Nanobody mutations against a plant C2 domain-containing protein

A tyrosine on a β-strand, with valines and charged loops nearby, marked the site examined here on a C2 domain-containing protein from the BOP clade of grasses. The binder was a 117-residue nanobody. All structures and binding outcomes below came from computational prediction, and none was measured.

Target sequence, possibly a single domain: MGSRYEVEVTVSSARDLKNVNWRNGDLKPYAVLWVDDGAKCSTRVDLDNADNPNWDDKLTLPLPPSSRLDDALLYLDVVHANAAEGVKPLVGSARLPLRDVLDDAGCSEFKSKYIVRLMFPRTLPSTTYGGRHDDSY

Starting nanobody: QVQLQESGGGLVQAGGSLRLSCAASGSTDNIIFMGWYRQAPGKQRELVAVINDDFASYADSVKGRFTISRDNAKNTVYLQMDSLRPEDTAVYYCNAVPPFYSTKRYWGQGTQVTVSS

The predicted pose of the binder on its target:
């Protein structure tokens, strides 16, 4: 029940990423985010900062119609761009309760074997289907 | 399957410009990044520029001189190369990365860019 929503979040940076590309050079990481089974969105590739990327990219993630803000999961993968054949491009994965990210109005950090910094999360109503108020009264 | 066709290479004098094109065909729906690599004789293939729907990234050696852009209606990516230098001489390859995490990479046949002094 309810309207479609979007989640806006700034994917600021990461630290201490594992360099899965160590035989071929520096890590060229990007982050991929999505909510539940929703569409995936990605940051740019950081070509400059190797294991400690700075993206500062604002992503808008659709909240699937079947999802509820109270129990939705935010997924985050860090991926090495353009890996050579035979090199596994996935650097790391995480999932976070979306409500935990939204409850921290300024900054959230996922802390595991590496740290990813998310900033300024919020929900927004998506474009309304139908185009007008369903009952003009 | 994705098929990539590059065009636009050639011989140009230093300071000149070229525009490379790469048309993608086949199962293009979930390609996240398209990009350009180059390989000079005796060197490893290096990333030049890469683009997704929203953002572009560039190697330091080409920032300010090269611009990558994408025309989703034509499934085509472009590399505008300005202020070319002899060290930009290489075979330029278009690359596409299919659905996230795939180990498959799609490459074009390459187009030669030669920059004379």
């Amino acid at each position: 029940m309810g309207s479609r929503y979007e989640v806006e979040v700034t994917v600021s940076s990461a630290r201490d990423l594992k360099n899965v590309n160590w035989r071929n050079g520096d890590l060229k990481p990007y982050a991929v985010l999505w909510v539940d089974d929703g569409a995936k969105c990605s940051t740019r590739v950081d070509l400059d900062n190797a294991d400690n990327p700075n993206w500062d990219d604002k992503l808008t993630l659709p909240l699937p119609p079947s999802s509820r803000l109270d129990d939705a999961l935010l997924y985050l993968d860090v991926v090495h761009a353009n890996a050579a054949e035979g090199v596994k491009p996935l650097v790391g994965s995480a999932r976070l309760p979306l409500r935990d990210v939204l409850d921290d109005a300024g900054c959230s950090e996922f802390k595991s074997k590496y740290i990813v910094r998310l900033m300024f999360p919020r929900t927004l109503p998506s474009t309304t289907y139908g185009g007008r108020h369903d009952d003009s009264y | 399957q994705v098929q990539l066709q590059e065009s636009g290479g050639g011989l140009v004098q230093a300071g000149g410009s070229l525009r490379l094109s790469c048309a993608a065909s086949g199962s293009t729906d979930n390609i996240i990044f398209m990009g350009w690599y180059r390989q000079a004789p005796g060197k490893q293939r290096e990333l030049v520029a890469v683009i997704n729907d929203d953002f572009a990234s560039y190697a330091d050696s080409v920032k300010g001189r090269f611009t990558i852009s994408r025309d989703n209606a034509k499934n085509t990516v472009y590399l505008q190369m300005d202020s070319l230098r002899p060290e930009d001489t290489a075979v330029y390859y278009c690359n596409a990365v299919p659905p996230f995490y795939s180990t498959k990479r799609y490459w074009g046949q390459g187009t030669q860019v030669t920059v004379s002094s």

Residues are numbered sequentially along each chain, not by an antibody scheme. At the start, the binder's CDR1 residue Phe33 lay against target Tyr30 and Val45. CDR2 followed the target loop from Ser42 to Leu47, hydrogen bonding to its backbone through Asn52 and Ser57. In CDR3, Phe100 and Tyr101 covered target Tyr30, Val32, Lys40, Asp77 and Leu90. Each step mutated the best design so far, called the baseline, and was compared with it.

The first step, S57E/N95H, ranked far lower and yielded no reliable pose. Binder Ser57 in CDR2 had hydrogen bonded to the backbone of target Val45 and rested against Val45 and Leu47, while CDR3 Asn95 only grazed target Asn82. A carboxylate may suit that hydrophobic spot poorly, but neither mutation was tested alone.

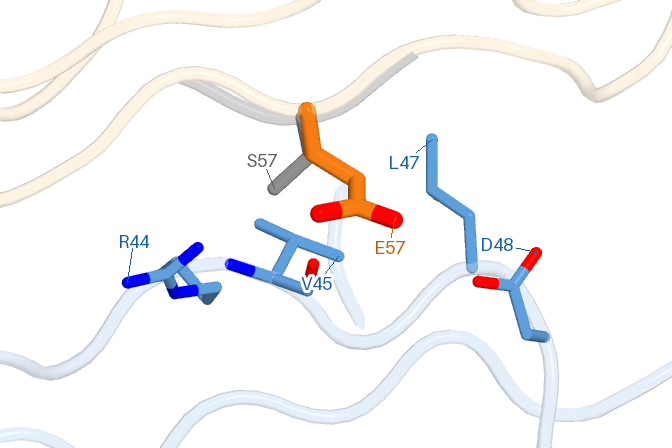
S57E overlaid on the earlier pose near target Arg44, Val45, Leu47 and Asp48, with the old side chain gray, the new one orange and target residues blue. Each close-up shows one of several predicted models, with close polar atoms joined by dashes; the discussion ignores those that don't recur across predictions.

With P99A in CDR3, computed binding went up sharply, and the variant became the baseline. Neither proline nor alanine touched the target consistently. However, binder Phe100 gained contact with target Ser42, the Tyr101 backbone bonded to Tyr30, and Thr103 reached Pro89, while Ser57 stopped packing against Val45. Removing proline's backbone constraint may have let the loop settle better.

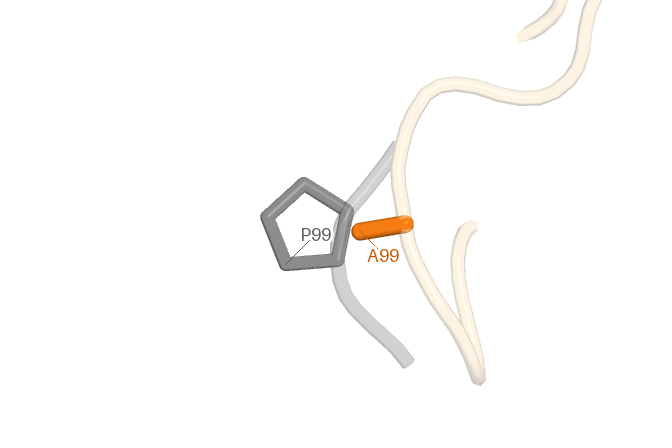
P99A, with no target residue near enough to be drawn.

F55R/F100D was predicted to diminish binding severely, and no dependable pose emerged. Binder Phe55 in CDR2 had lain across target Thr43, Arg44, Asp57 and Leu59, and Phe100 across Tyr30, Val32, Lys40 and Ser42. Exchanging both rings for charges probably removed too much packing at once.

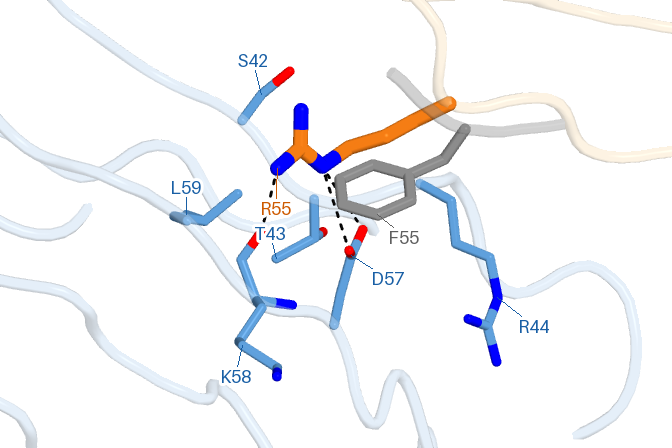
F55R beside target Thr43, Arg44, Asp57 and Leu59.

Predicted affinity fell with A59F/R105Y. In CDR2, Phe59 merely brushed target Leu47 and Asp48, adding little to alanine's marginal contact. In CDR3, Tyr105 kept arginine's packing and hydrogen bond at target Asn82 and also reached Ala81. These contacts did not explain the decline.

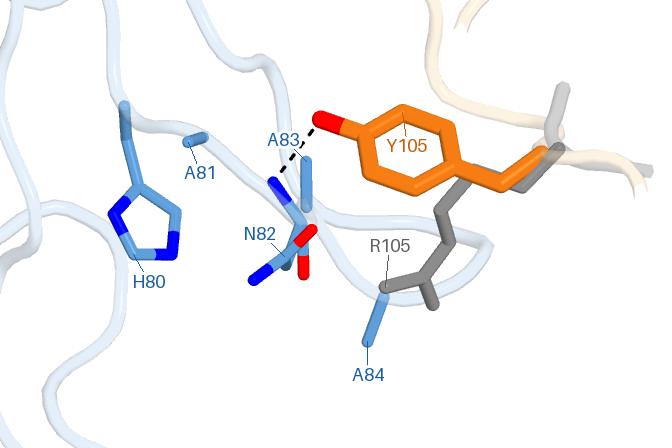
R105Y beside the target segment from His80 to Ala84.

Y101V ranked far lower. Binder Tyr101 had hydrogen bonded to target Asp77 and Tyr30 and packed against Asp77, Val79 and Leu90, whereas valine held no lasting contact. Neighboring Phe100 also came away from target Tyr30 and Ser42. In this version of CDR3, the tyrosine's reach and hydroxyl apparently anchored the loop.

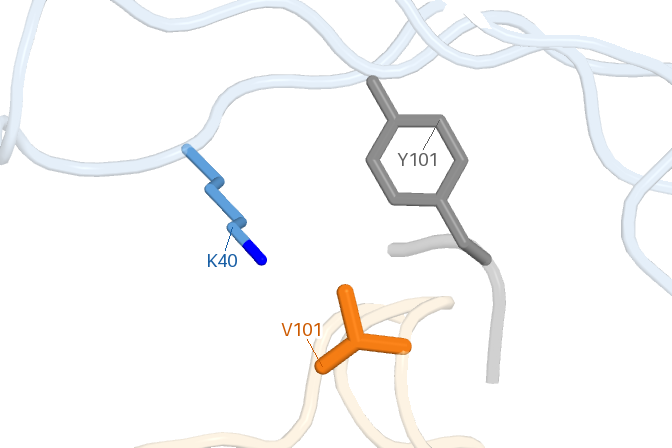
Y101V, with the old binder overlaid on the new pose and target Lys40 drawn.

Computed binding went down steeply with F55D. Of the phenylalanine's partners, the aspartate still packed only against target Arg44, and it placed a negative charge near target Asp57. Lost surface and charge repulsion were both plausible causes.

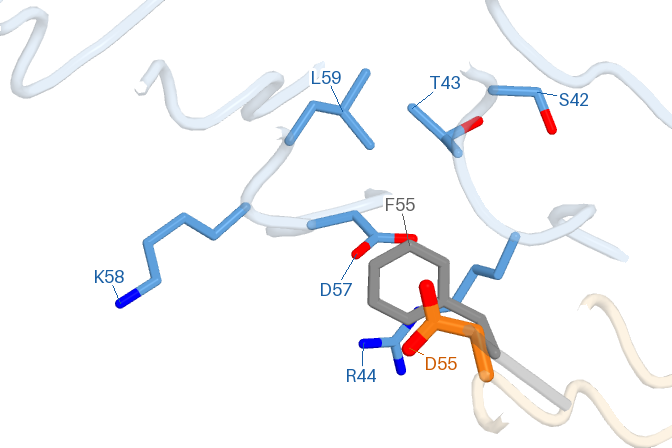
F55D among target Thr43, Arg44, Asp57 and Leu59.

F33H was predicted to diminish binding. Histidine stayed against target Tyr30 but lost Val45, and CDR3 gave up its hydrogen bond to Tyr30 and its contact with Pro89. The smaller, more polar ring seemed less able to bridge the two hydrophobic side chains.

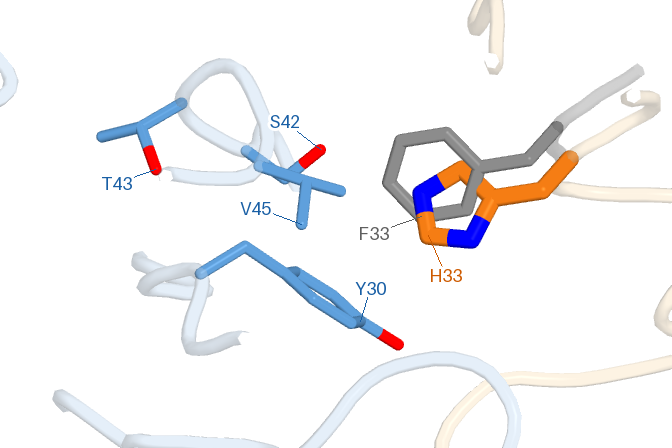
F33H with target Tyr30, Ser42, Thr43 and Val45.

For D53Y/D54R in CDR2, predicted affinity rose, and both mutations were carried forward. Neither aspartate had engaged the target steadily. Tyr53 now met Ser136 near the target's C-terminus, and Arg54 bonded to the backbone of target Lys58, although framework Tyr37 lost its packing against target Asn82. Longer reach may have helped, as may less negative charge near target Asp57, but the two contributions were not separated.

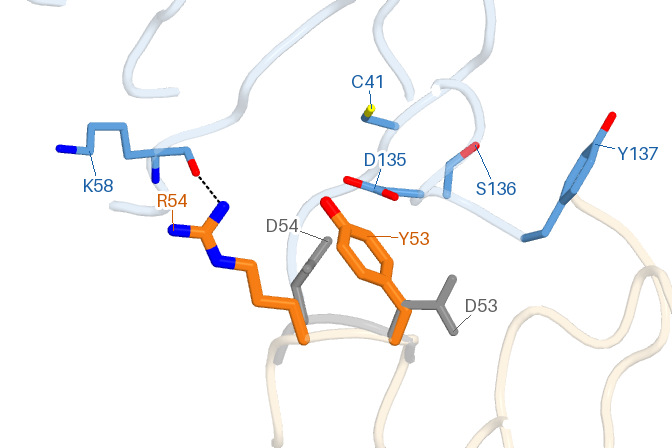
D53Y and D54R near target Cys41, Lys58, Asp135, Ser136 and Tyr137.

F100N/Y101V/R105N ranked higher and became the baseline. The pose shifted, and CDR3 traded its aromatic contacts for a hold on target Lys88. The Asn100 backbone bonded to that lysine, Asn105 left Asn82 to lie against it, and Val101 retained only target Leu90. Binder Phe33 added target Ser42 and Arg44, while Phe55 lost Thr43 and Leu59. Because Y101V alone had been strongly unfavorable, valine's acceptance here probably depended on the rearranged loop.

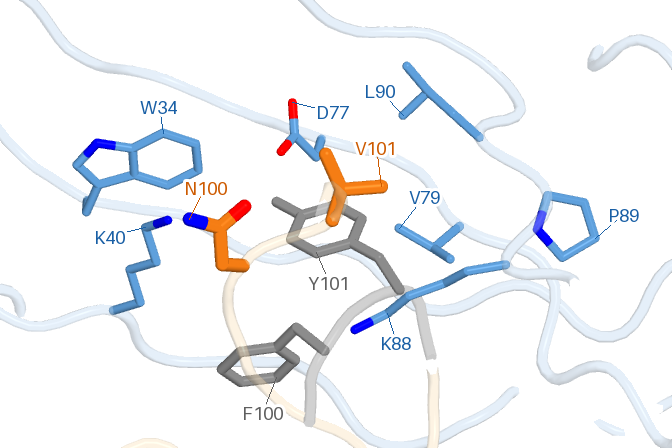
Y101V and F100N near target Trp34, Lys40, Asp77, Val79, Lys88 and Leu90.

With T103N, computed binding went down. The backbone of binder Thr103 had bonded to target Lys88, but asparagine made no stable contact, and the bonds from Pro98 and Asn100 to that lysine also disappeared. The β-branched threonine may have shaped the loop so that these backbone groups converged.

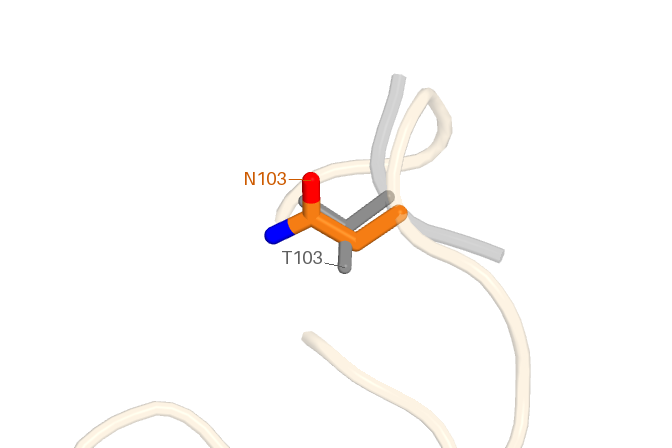
T103N, with no target residue within drawing range.

F55R, this time alone, left predicted affinity about unchanged, and the baseline was retained. Like phenylalanine, arginine packed against target Arg44 and Asp57. It also formed a salt bridge with Asp57, as did binder Arg54, and bonded to the backbone of target Trp55 and Asp56. Repulsion from Arg44 may have offset these gains.

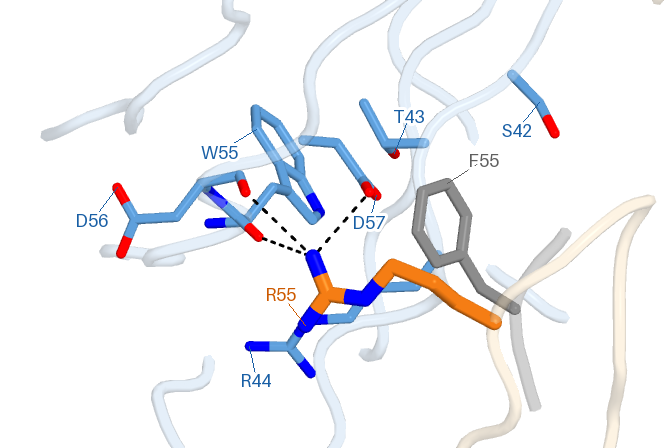
F55R beside target Arg44, Trp55, Asp56 and Asp57.

F55N/V101Y ranked far lower. Asn55 touched target Arg44 and bonded to Asp57, but offered less surface than the ring. Tyr101 regained its bond to target Asp77 and packed against Val32, Val79 and Leu90, yet binder Pro98 and Asn100 lost their bonds to Lys88. The tyrosine may have conflicted with the new loop arrangement, although Asn55 could also have been responsible.

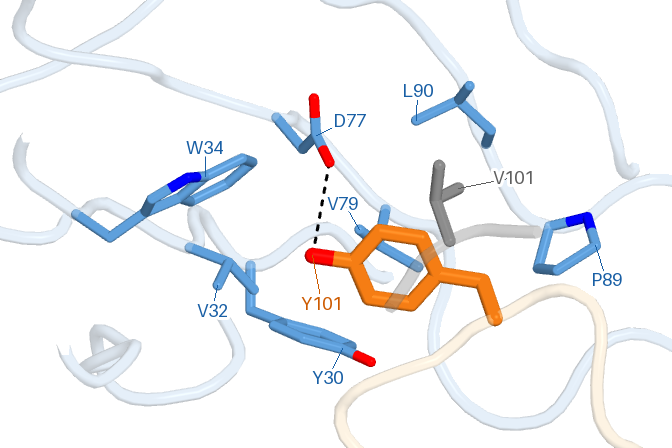
V101Y among target Tyr30, Val32, Asp77, Val79 and Leu90.

P98Y was predicted to diminish binding greatly. The backbone of CDR3 Pro98 had bonded to target Lys88, whereas tyrosine found no consistent partner. Binder Asn100 and Thr103 also released Lys88, and Val101 left Leu90. Unlike the proline originally beside it, this one appeared to hold CDR3 in a useful shape.

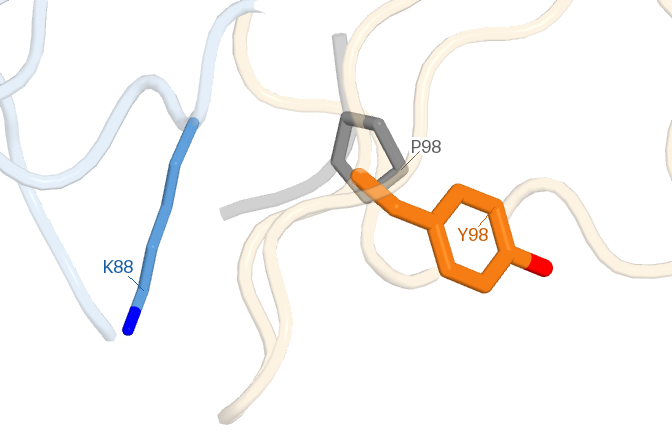
P98Y with target Lys88.

Predicted affinity fell sharply for I32Q/F33P/F55Y, which adopted a different pose. CDR1 Ile32 had only skimmed the target, and Gln32 now bonded through its backbone to target Ser42. Pro33 touched only Thr43, abandoning the patch around Tyr30 and Val45, while Tyr55 moved from target Arg44 and Asp57 to Glu8 and Lys58. Loss of the Phe33 ring was a plausible cause, but was not isolated.

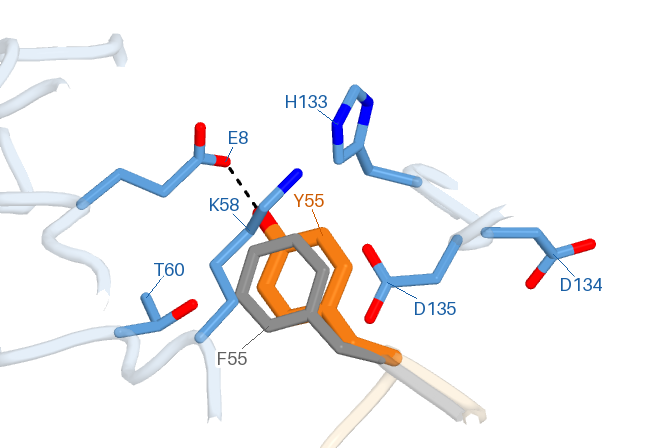
F55Y near target Glu8, Lys58 and Thr60, with the old binder overlaid on the new pose.

Computed binding went far down with F33I/F55D/S57W, and no credible pose was found. The mutations removed the ring against target Tyr30, returned an acid to the vicinity of target Asp57, and put a bulky indole where serine had fitted against the Val45 backbone. Any of these could have contributed.

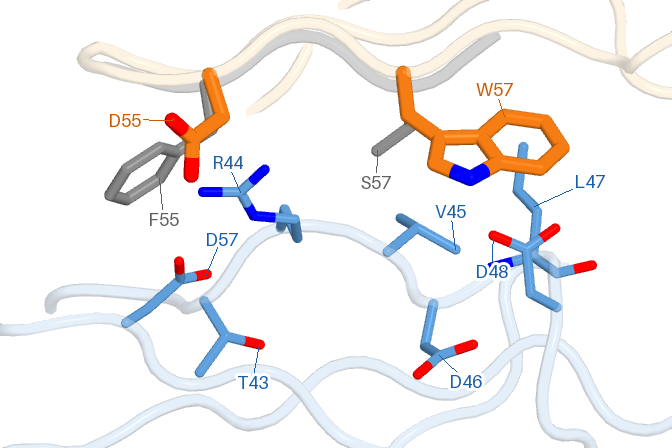
S57W and F55D overlaid on the earlier pose near target Arg44, Val45, Leu47 and Asp57.

N100W/K104Y in CDR3 ranked lower. Trp100 kept the backbone bond to target Lys88 and added packing against Lys40. Tyr104 covered target Gly86 and Val87, where lysine had made only glancing contact. Framework Trp107 lost target Glu85, but the contacts offered no clear explanation for the decline.

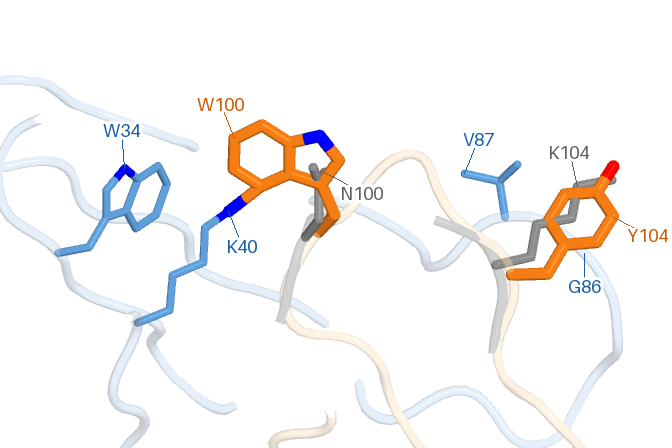
N100W and K104Y near target Trp34, Lys40, Gly86 and Val87.

The best design overall carried D53Y/D54R/P99A/F100N/Y101V/R105N. It ranked far higher than the starting nanobody, and its interface was predicted with confidence.

Final nanobody: QVQLQESGGGLVQAGGSLRLSCAASGSTDNIIFMGWYRQAPGKQRELVAVINYRFASYADSVKGRFTISRDNAKNTVYLQMDSLRPEDTAVYYCNAVPANVSTKNYWGQGTQVTVSS

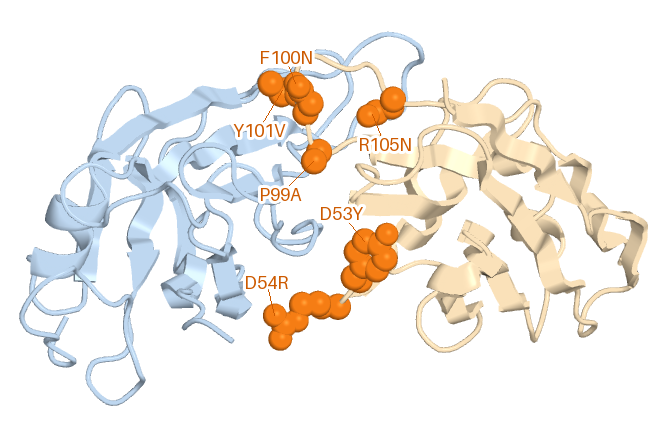
The final complex, with the target pale blue, the binder pale orange and side chains that differ from the start shown as orange spheres.

Overall, the predictions favored a hydrophobic ring at binder position 33, spanning target Tyr30 and Val45. The small polar residues Asn52 and Ser57 paired with the target backbone at Ser42, Thr43 and Val45, while binder Val50 and Leu47 covered target Val45 and Leu47. Position 55 suited a large side chain against target Arg44 and Asp57, with phenylalanine and arginine comparable in the final pose. Tyr53 and Arg54 were preferred as a pair over aspartates, although their contacts were not evident in the final interface.

In CDR3, the predictions favored loop shape over added bulk. Pro98, Asn100 and Thr103 presented backbone groups to target Lys88, Asn105 lay against it, and Val101 met Leu90. Alanine was preferred to proline at position 99, and the best residue at 101 appeared to depend on its neighbors. The predictions disfavored an acid near target Asp57, loss of the Phe33 ring, and mutations that loosened the backbone hydrogen bonds to Lys88.